# A minibinder at the surface of a CdiI immunity protein

The target is a CdiI immunity protein domain-containing protein from Actinomycetes: MARIYGEYMSAEERQLTVAEAYEAAYRFVWQYAEREPSNEALQLLLVSMEPTDEAHRTNDPASWPDWVACVSDVGRTALPRLPRA

The starting design is a minibinder of 94 residues: SEKLAEELLEEIEEAEDVEIILEKMEKGYILTIIIKTPKRKIVIKYYQGLAMPKYIKELVEEKGLSPKETAKELVEAQPKKIDLLLEIELRKAQ

Structure prediction before any mutation:
């Protein structure tokens, strides 16, 4: 290899499959949920999106298909900005 | 406990009436399951994503499930979520 750049890729440049990105999203939510165990909405979100032993099946059966729909929307639609309080 | 969903399945089997209500919100749905047994009334209410109406329609319209059978299927599909929902309700009753 003449170049190190091609072998050294930061996390921000990594490409993920849809399923790998879902696992990353689950881990992202998990860390917040762990810090707020009494936050019922956050705990319900976490358990809903939790993967099962079956591929592409989540504890809430709507979570995976909702994820796939969200993936389809990336780069195609913009979300509104949150209002100021 | 981890067995609240299992206990709920037994209650559903003994139920005299089961209602399942989907209410459309701006983003997603609120699902309400009402279970009336000879001993008590159990209400499970929680937010659902956009894919849930299709899932329930498949159970009711394609598989021909009754409200009782549909409620059993919903609980069996997401036992950890049901456990948590029931634990939250028990805490509120304290």
């Amino acid at each position: 290899m003449a170049r190190i750049y091609g072998e050294y890729m930061s996390a921000e440049e990594r490409q993920l499959t849809v399923a790998e990105a879902y696992e990353a999203a689950y881990r992202f939510v998990w860390q917040y949920a762990e810090r707020e165990p009494s936050n019922e909405a956050l705990q319900l979100l976490l358990v809903s999106m939790e993967p099962t032993d079956e591929a592409h099946r989540t504890n809430d059966p709507a979570s995976w298909p909702d994820w796939v729909a969200c993936v389809s929307d990336v780069g195609r639609t913009a979300l509104p900005r949150l209002p100021r309080a | 406990s981890e067995k609240l969903a299992e206990e709920l399945l037994e209650e559903i089997e003994e139920a005299e009436d089961v209602e399942i209500i989907l209410e459309k919100m701006e983003k997603g749905y609120i699902l309400t399951i009402i279970i009336k047994t000879p001993k008590r009334k159990i209400v499970i209410k929680y937010y659902q994503g956009l894919a849930m109406p299709k899932y329930i329609k498949e159970l009711v319209e394609e598989k021909g499930l009754s409200p009782k059978e549909t409620a059993k299927e919903l609980v069996e599909a997401q036992p950890k979520k049901i456990d948590l929902l029931l634990e939250i309700e028990l805490r509120k009753a304290q």

The site has two neighbouring parts. A target helix presents Glu40, Gln43, Leu44, Val47 and Ser48, with Glu50 just beyond, to the binder's fourth helix. A loop and helix carrying Asn59, Asp60, Pro61, Ala62, Pro65 and Asp66 meet the binder's second and third helices and adjoining segments.

All structures and binding effects here are a computer model's plausible estimates, not measurements. Each round edits the template, meaning the best design so far, and is compared with it.

## The surface from Pro61 to Asp66

The first round changes alanine 77 to glutamate in the binder's third helix, where the alanine rests against the target's Pro61. The variant is predicted to be a weaker binder than the template, and the edit is dropped. No reliable bound arrangement emerges. A long, charged side chain probably fits poorly where a methyl group met the proline ring.

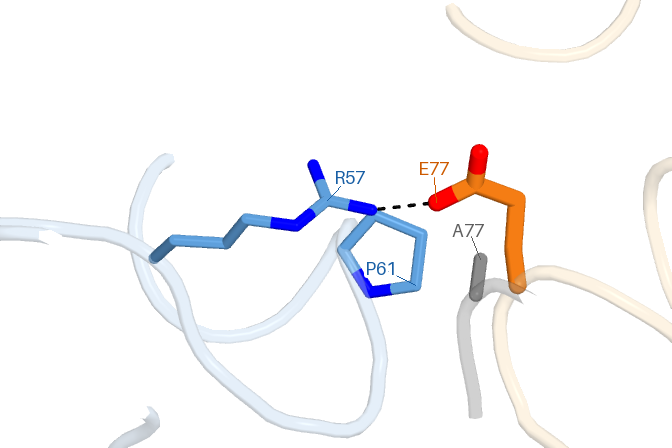
Alanine 77 to glutamate near the target's Arg57 and Pro61, with the old side chain gray, the new one orange and target residues blue. The close-ups each come from a single predicted structure, whose polar contacts are dashed; some don't hold up in repeat predictions, and the text doesn't count them.

Next comes alanine 51 to serine, in the second helix. The alanine lies against the target's Ala62 and Pro65, and its backbone hydrogen-bonds to Asp66. In this binder, the edit boosts predicted binding and enters the template. Serine keeps those contacts and adds hydrogen bonds to Asp66's side chain and backbone, although the binder's Gln78 loses touch with the target's Asn59. The hydroxyl seems small enough to add bonding without disturbing the local fit.

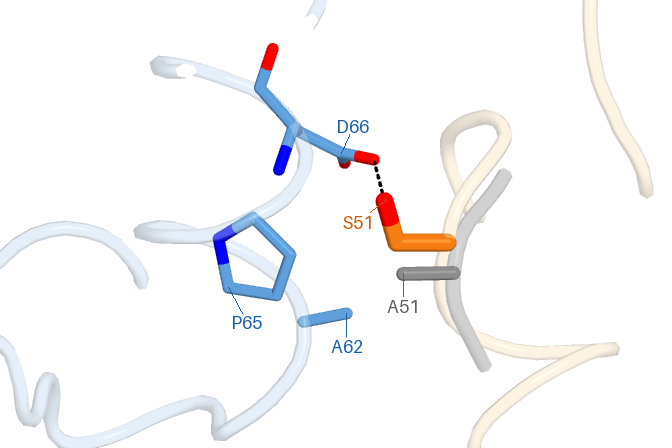
Alanine 51 to serine beside the target's Ala62, Pro65 and Asp66.

## Leu44 and the margins of the site

Round three combines glutamate 7 to lysine, glutamate 76 to lysine and leucine 85 to alanine. Neither glutamate has a lasting target contact, while the leucine, in the fourth helix, packs against the target's Leu44. The computed effect on binding is unfavorable, so the template stands. The lysines find no partners and Ala85 only grazes Leu44, though Gln78 regains its contact. Lost packing is a likely cause, but the charge reversals could also matter.

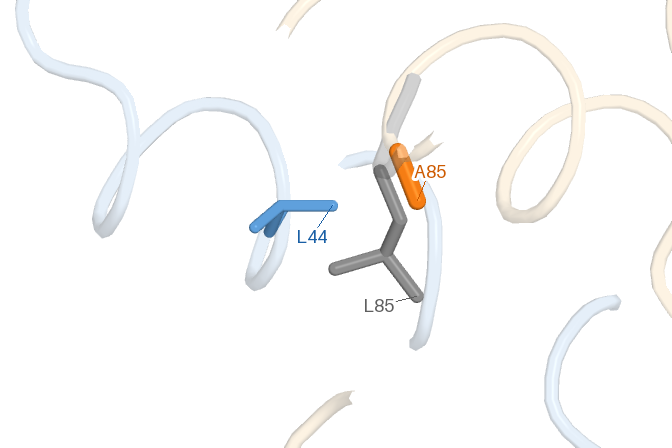
Leucine 85 to alanine opposite the target's Leu44.

Round four makes leucine 85 to alanine alone, shortening the same partner of Leu44. Against the template, this variant is expected to bind more weakly and is set aside. Alanine again scarcely reaches Leu44, suggesting that the loss of this hydrophobic contact is costly by itself.

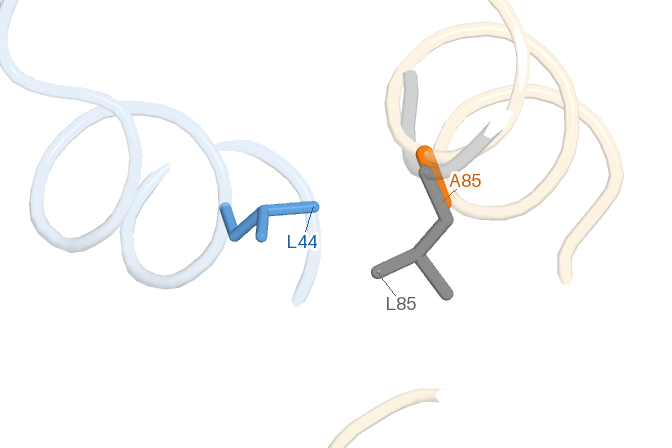
Leucine 85 to alanine as a single edit, with the target's Leu44.

Round five pairs glycine 49 to lysine with arginine 91 to leucine. The glycine, in a loop, brushes the target's Asp66, and the arginine, in the fourth helix, brushes Glu40. The modelled interaction is weakened, and neither edit is kept. The complex cannot be placed with confidence. The loop may need glycine's flexibility, or the acidic surroundings may favor arginine, but the effects cannot be separated.

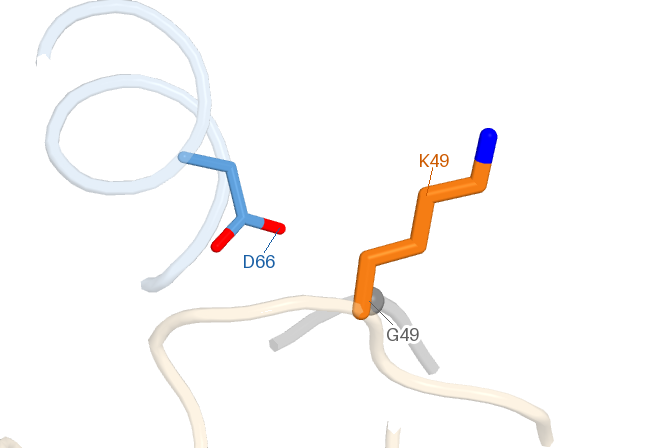
Glycine 49 to lysine near the target's Asp66.

## Around the Asn59 loop and beyond it

Round six changes glutamine 78 to methionine, at a binder loop position touching the target's Pro61. Here the edit raises predicted binding and joins the template. Methionine lies along Asn59, Asp60 and Pro61 together. Its flexible, nonpolar chain probably follows this loop closely without burying an amide that needs hydrogen-bond partners.

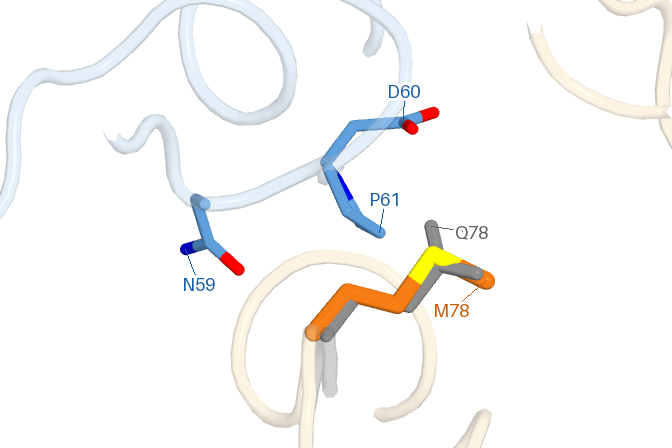
Glutamine 78 to methionine against the target's Asn59, Asp60 and Pro61.

Round seven changes lysine 36 to isoleucine in the second strand, where the lysine has no regular contact with the target. The variant is a comparable binder in the prediction, and the template is unchanged. Isoleucine also stays clear of the target, which likely explains the indifference. Elsewhere, the binder's Lys80 gains packing against the target's Glu50.

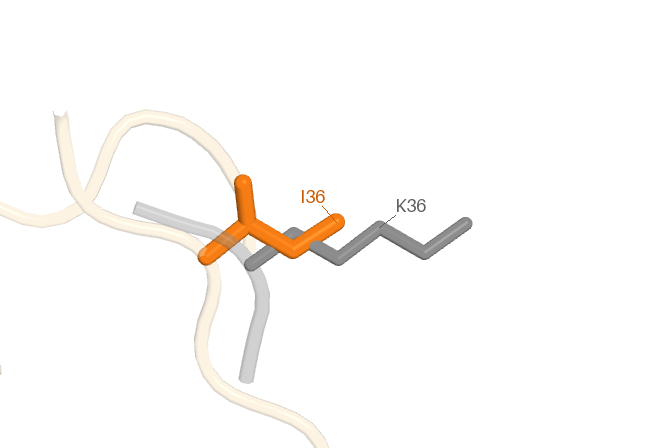
Lysine 36 to isoleucine, with no target residue close enough to be drawn.

Round eight changes lysine 81 to serine in the fourth helix. The lysine packs against the target's Val47, Ser48 and Asp60, hydrogen-bonds to Ser48 and forms a salt bridge with Asp60. The edit reduces predicted binding and is discarded. Serine offers only a hydrogen bond to Asn59, while the binder's Tyr46 bonds to Asp60 and its Lys80 touches Asn59. These contacts apparently cannot replace a side chain that fits both parts of the site at once.

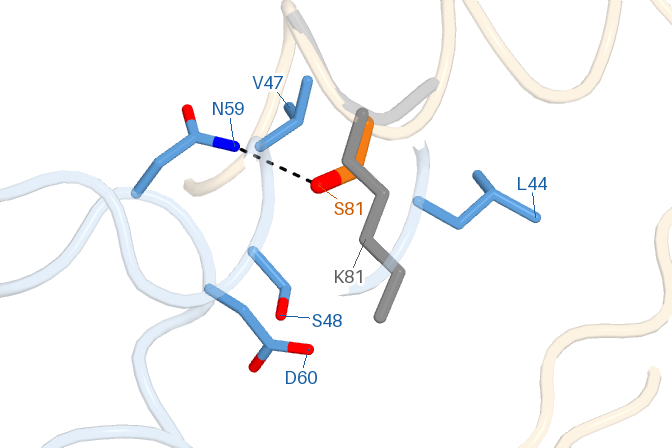
Lysine 81 to serine among the target's Leu44, Val47, Ser48, Asn59 and Asp60.

## The edges of the interface

Round nine brings together leucine 50 to proline, leucine 85 to alanine and lysine 92 to arginine. Leu50, in a loop, hydrogen-bonds through its backbone to the target's Asp66. Leu85 packs against Leu44, and Lys92, near the end of the fourth helix, barely reaches Glu40. The computed verdict is neutral, and the template stays. Proline, lacking a backbone NH, packs against Asp66 instead. Ala85 largely loses Leu44, and Arg92 forms a salt bridge with Glu40. Since the alanine is unfavorable alone, one or both companions probably offset it.

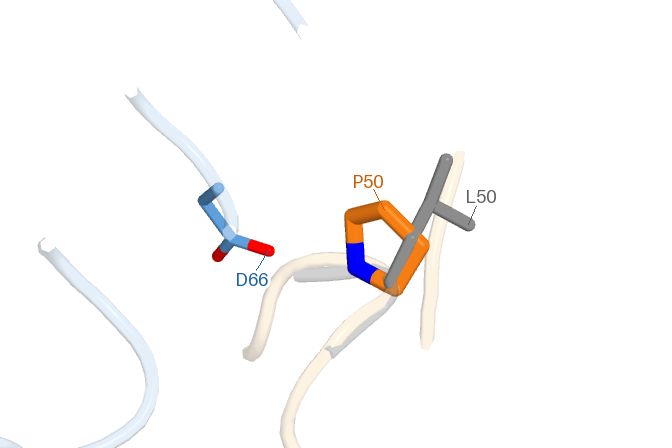
Leucine 50 to proline beside the target's Asp66.

Round ten combines lysine 27 to valine, lysine 45 to glutamate and leucine 50 to proline. The lysines, in a loop and the third strand respectively, have no steady target partners, while Leu50 has its backbone bond to Asp66. The variant is predicted to bind more tightly and becomes the template. Val27 and Glu45 make no persistent contacts, and Pro50 again rests on Asp66. Proline may stiffen the loop ahead of Ser51, but no edit can take sole credit.

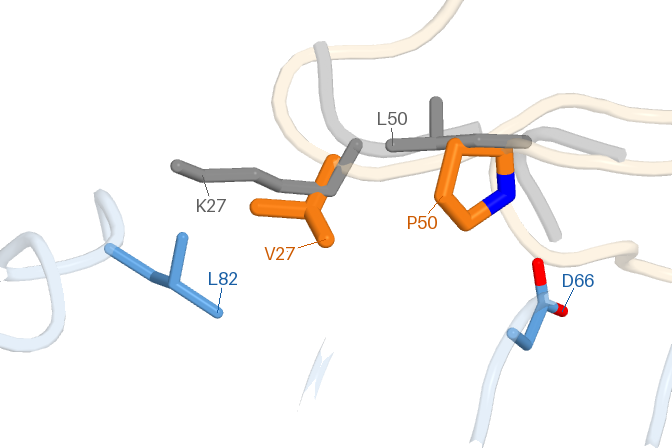
Leucine 50 to proline and lysine 27 to valine, with the target's Asp66 and Leu82.

Round eleven makes valine 27 to tyrosine, methionine 52 to tyrosine and methionine 78 to glutamine. The valine has no steady contact, Met52 in the second helix touches the target's Ala62, and Met78 covers Asn59 through Pro61. The modelled interaction is weakened, and all three edits are dropped. Tyr27 reaches the target's Pro80, Leu82 and Pro83 and hydrogen-bonds to the backbone of Arg81. Tyr52 still touches Ala62, but the binder's Ser51 no longer does, and Gln78 misses Asn59. Reversing the methionine edit plausibly contributes, and the bulkier Tyr52 may crowd its neighbour.

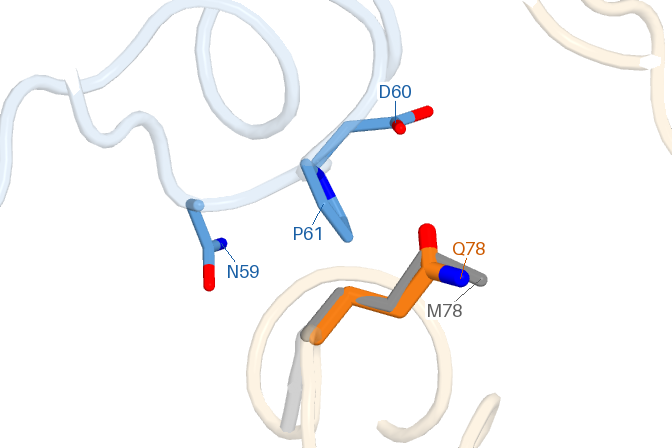
Methionine 78 to glutamine against the target's Asn59, Asp60 and Pro61.

Round twelve changes glutamate 26 to glutamine, at a loop position without a consistent target contact. Here the edit keeps predicted binding steady and is not adopted. Glutamine finds no partner either, so this charge appears to matter little.

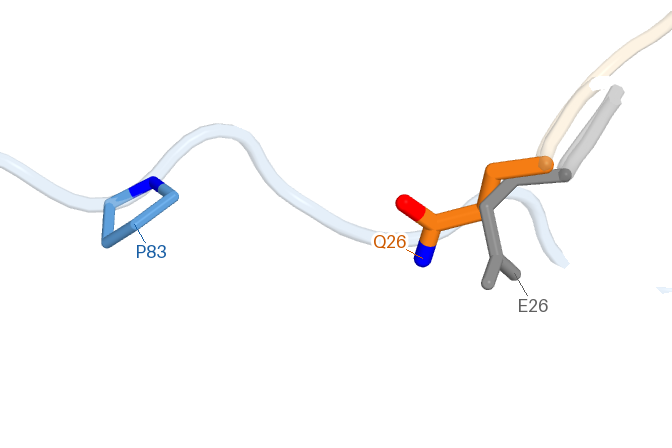
Glutamate 26 to glutamine near the target's Pro83.

## The helix face from Glu40 to Glu50

Round thirteen changes lysine 80 to isoleucine in the fourth helix. The lysine packs against the target's Val47 and forms a salt bridge with Glu50. The variant is a weaker predicted binder, so lysine stays. Isoleucine keeps Val47 but cannot pair with Glu50, while the binder's Pro50 loses Asp66 and its Lys81 loses Val47. Nonpolar contact alone seems insufficient here.

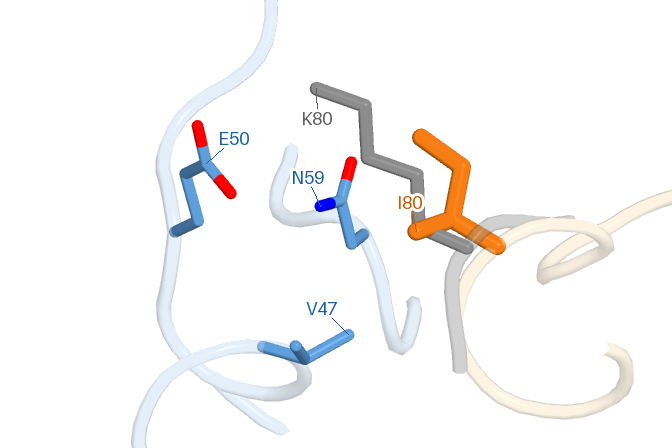
Lysine 80 to isoleucine near the target's Val47, Glu50 and Asn59.

Round fourteen changes lysine 81 to arginine, replacing the partner of the target's Val47, Ser48 and Asp60. The edit sharply reduces predicted binding and is rejected. Arginine retains the Ser48 contacts and the Asp60 salt bridge, losing only the packing against Val47. That hardly explains so large a drop, though the broad guanidinium group may fit poorly in a space suited to lysine's slim tip.

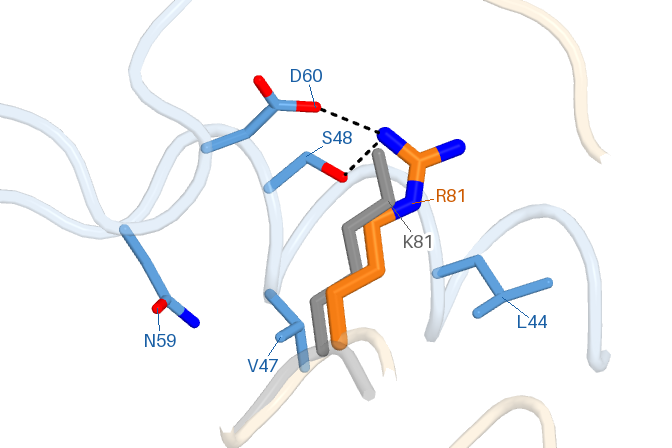
Lysine 81 to arginine among the target's Leu44, Val47, Ser48, Asn59 and Asp60.

Round fifteen combines lysine 80 to glycine, lysine 81 to glycine and leucine 85 to isoleucine. The lysines hold the salt bridges to the target's Glu50 and Asp60, and the leucine meets Leu44. The computed effect is strongly unfavorable, and the template stands. No trustworthy complex results. Adjacent glycines remove both charged side chains and probably destabilize the helix, leaving isoleucine's own effect unknown.

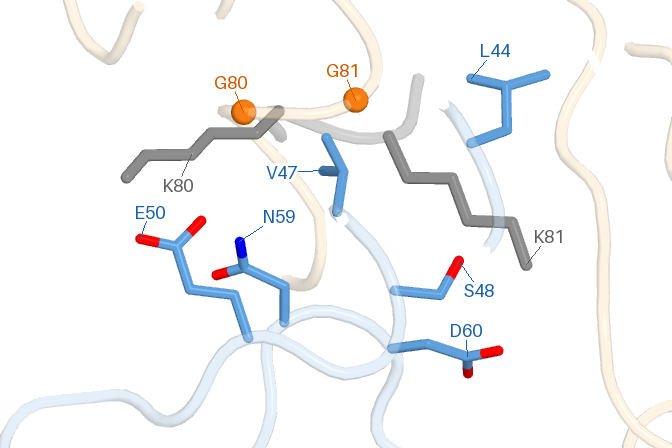
Lysine 80 to glycine and lysine 81 to glycine, with the target's Leu44, Val47, Ser48, Glu50, Asn59 and Asp60.

Round sixteen pairs tyrosine 46 to methionine with lysine 92 to arginine. The tyrosine, in the third strand, skims the target's Asp60, and the lysine now has no steady contact. The variant is expected to bind more tightly than the template, and both edits are kept. Met46 has no regular target partner, Arg92 forms a salt bridge with Glu40, and the binder's Lys80 gains contact with Asn59. The salt bridge is an appealing explanation, but neither edit is tested alone.

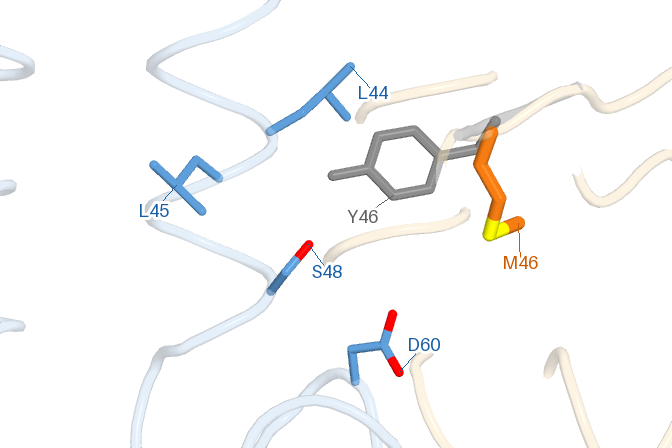
Tyrosine 46 to methionine near the target's Leu44, Leu45, Ser48 and Asp60.

## The interface as a whole

This last template is the best design overall, with a confidently modelled interface and far better predicted binding than the start: SEKLAEELLEEIEEAEDVEIILEKMEVGYILTIIIKTPKRKIVIEMYQGPSMPKYIKELVEEKGLSPKETAKELVEAMPKKIDLLLEIELRRAQ

It carries Val27, Glu45, Met46, Pro50, Ser51, Met78 and Arg92 as its edits.

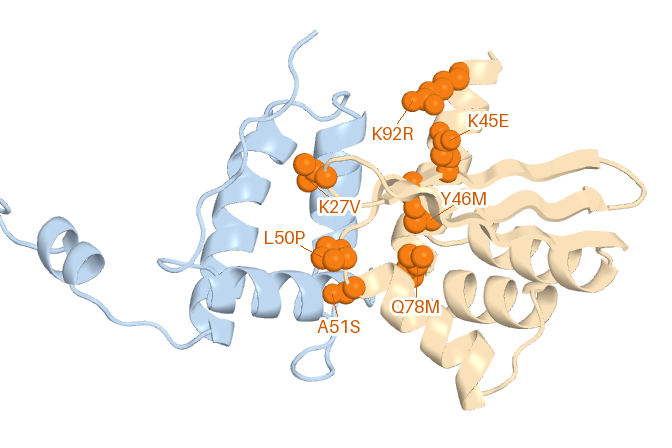
The final complex, with the target pale blue, the binder pale orange and side chains that differ from the start as orange spheres.

Against this target, the predictions favor lysines at binder positions 80 and 81, paired with the target's Glu50 and Asp60. They also favor leucine at position 85 against Leu44, alongside the untested Leu84 and Ile88. Across the site, they favor a small hydroxyl at 51 for Asp66, and a small alanine at 77 and flexible methionine at 78 for the Pro61 loop. Proline at 50 and an arginine at 92 facing Glu40 are supported only in combination with other edits.

The predictions argue against glutamate at 77, shortening the side chain at 85 and stripping the charge from 80. Above all, they disfavor replacing Lys81, where even arginine fares badly.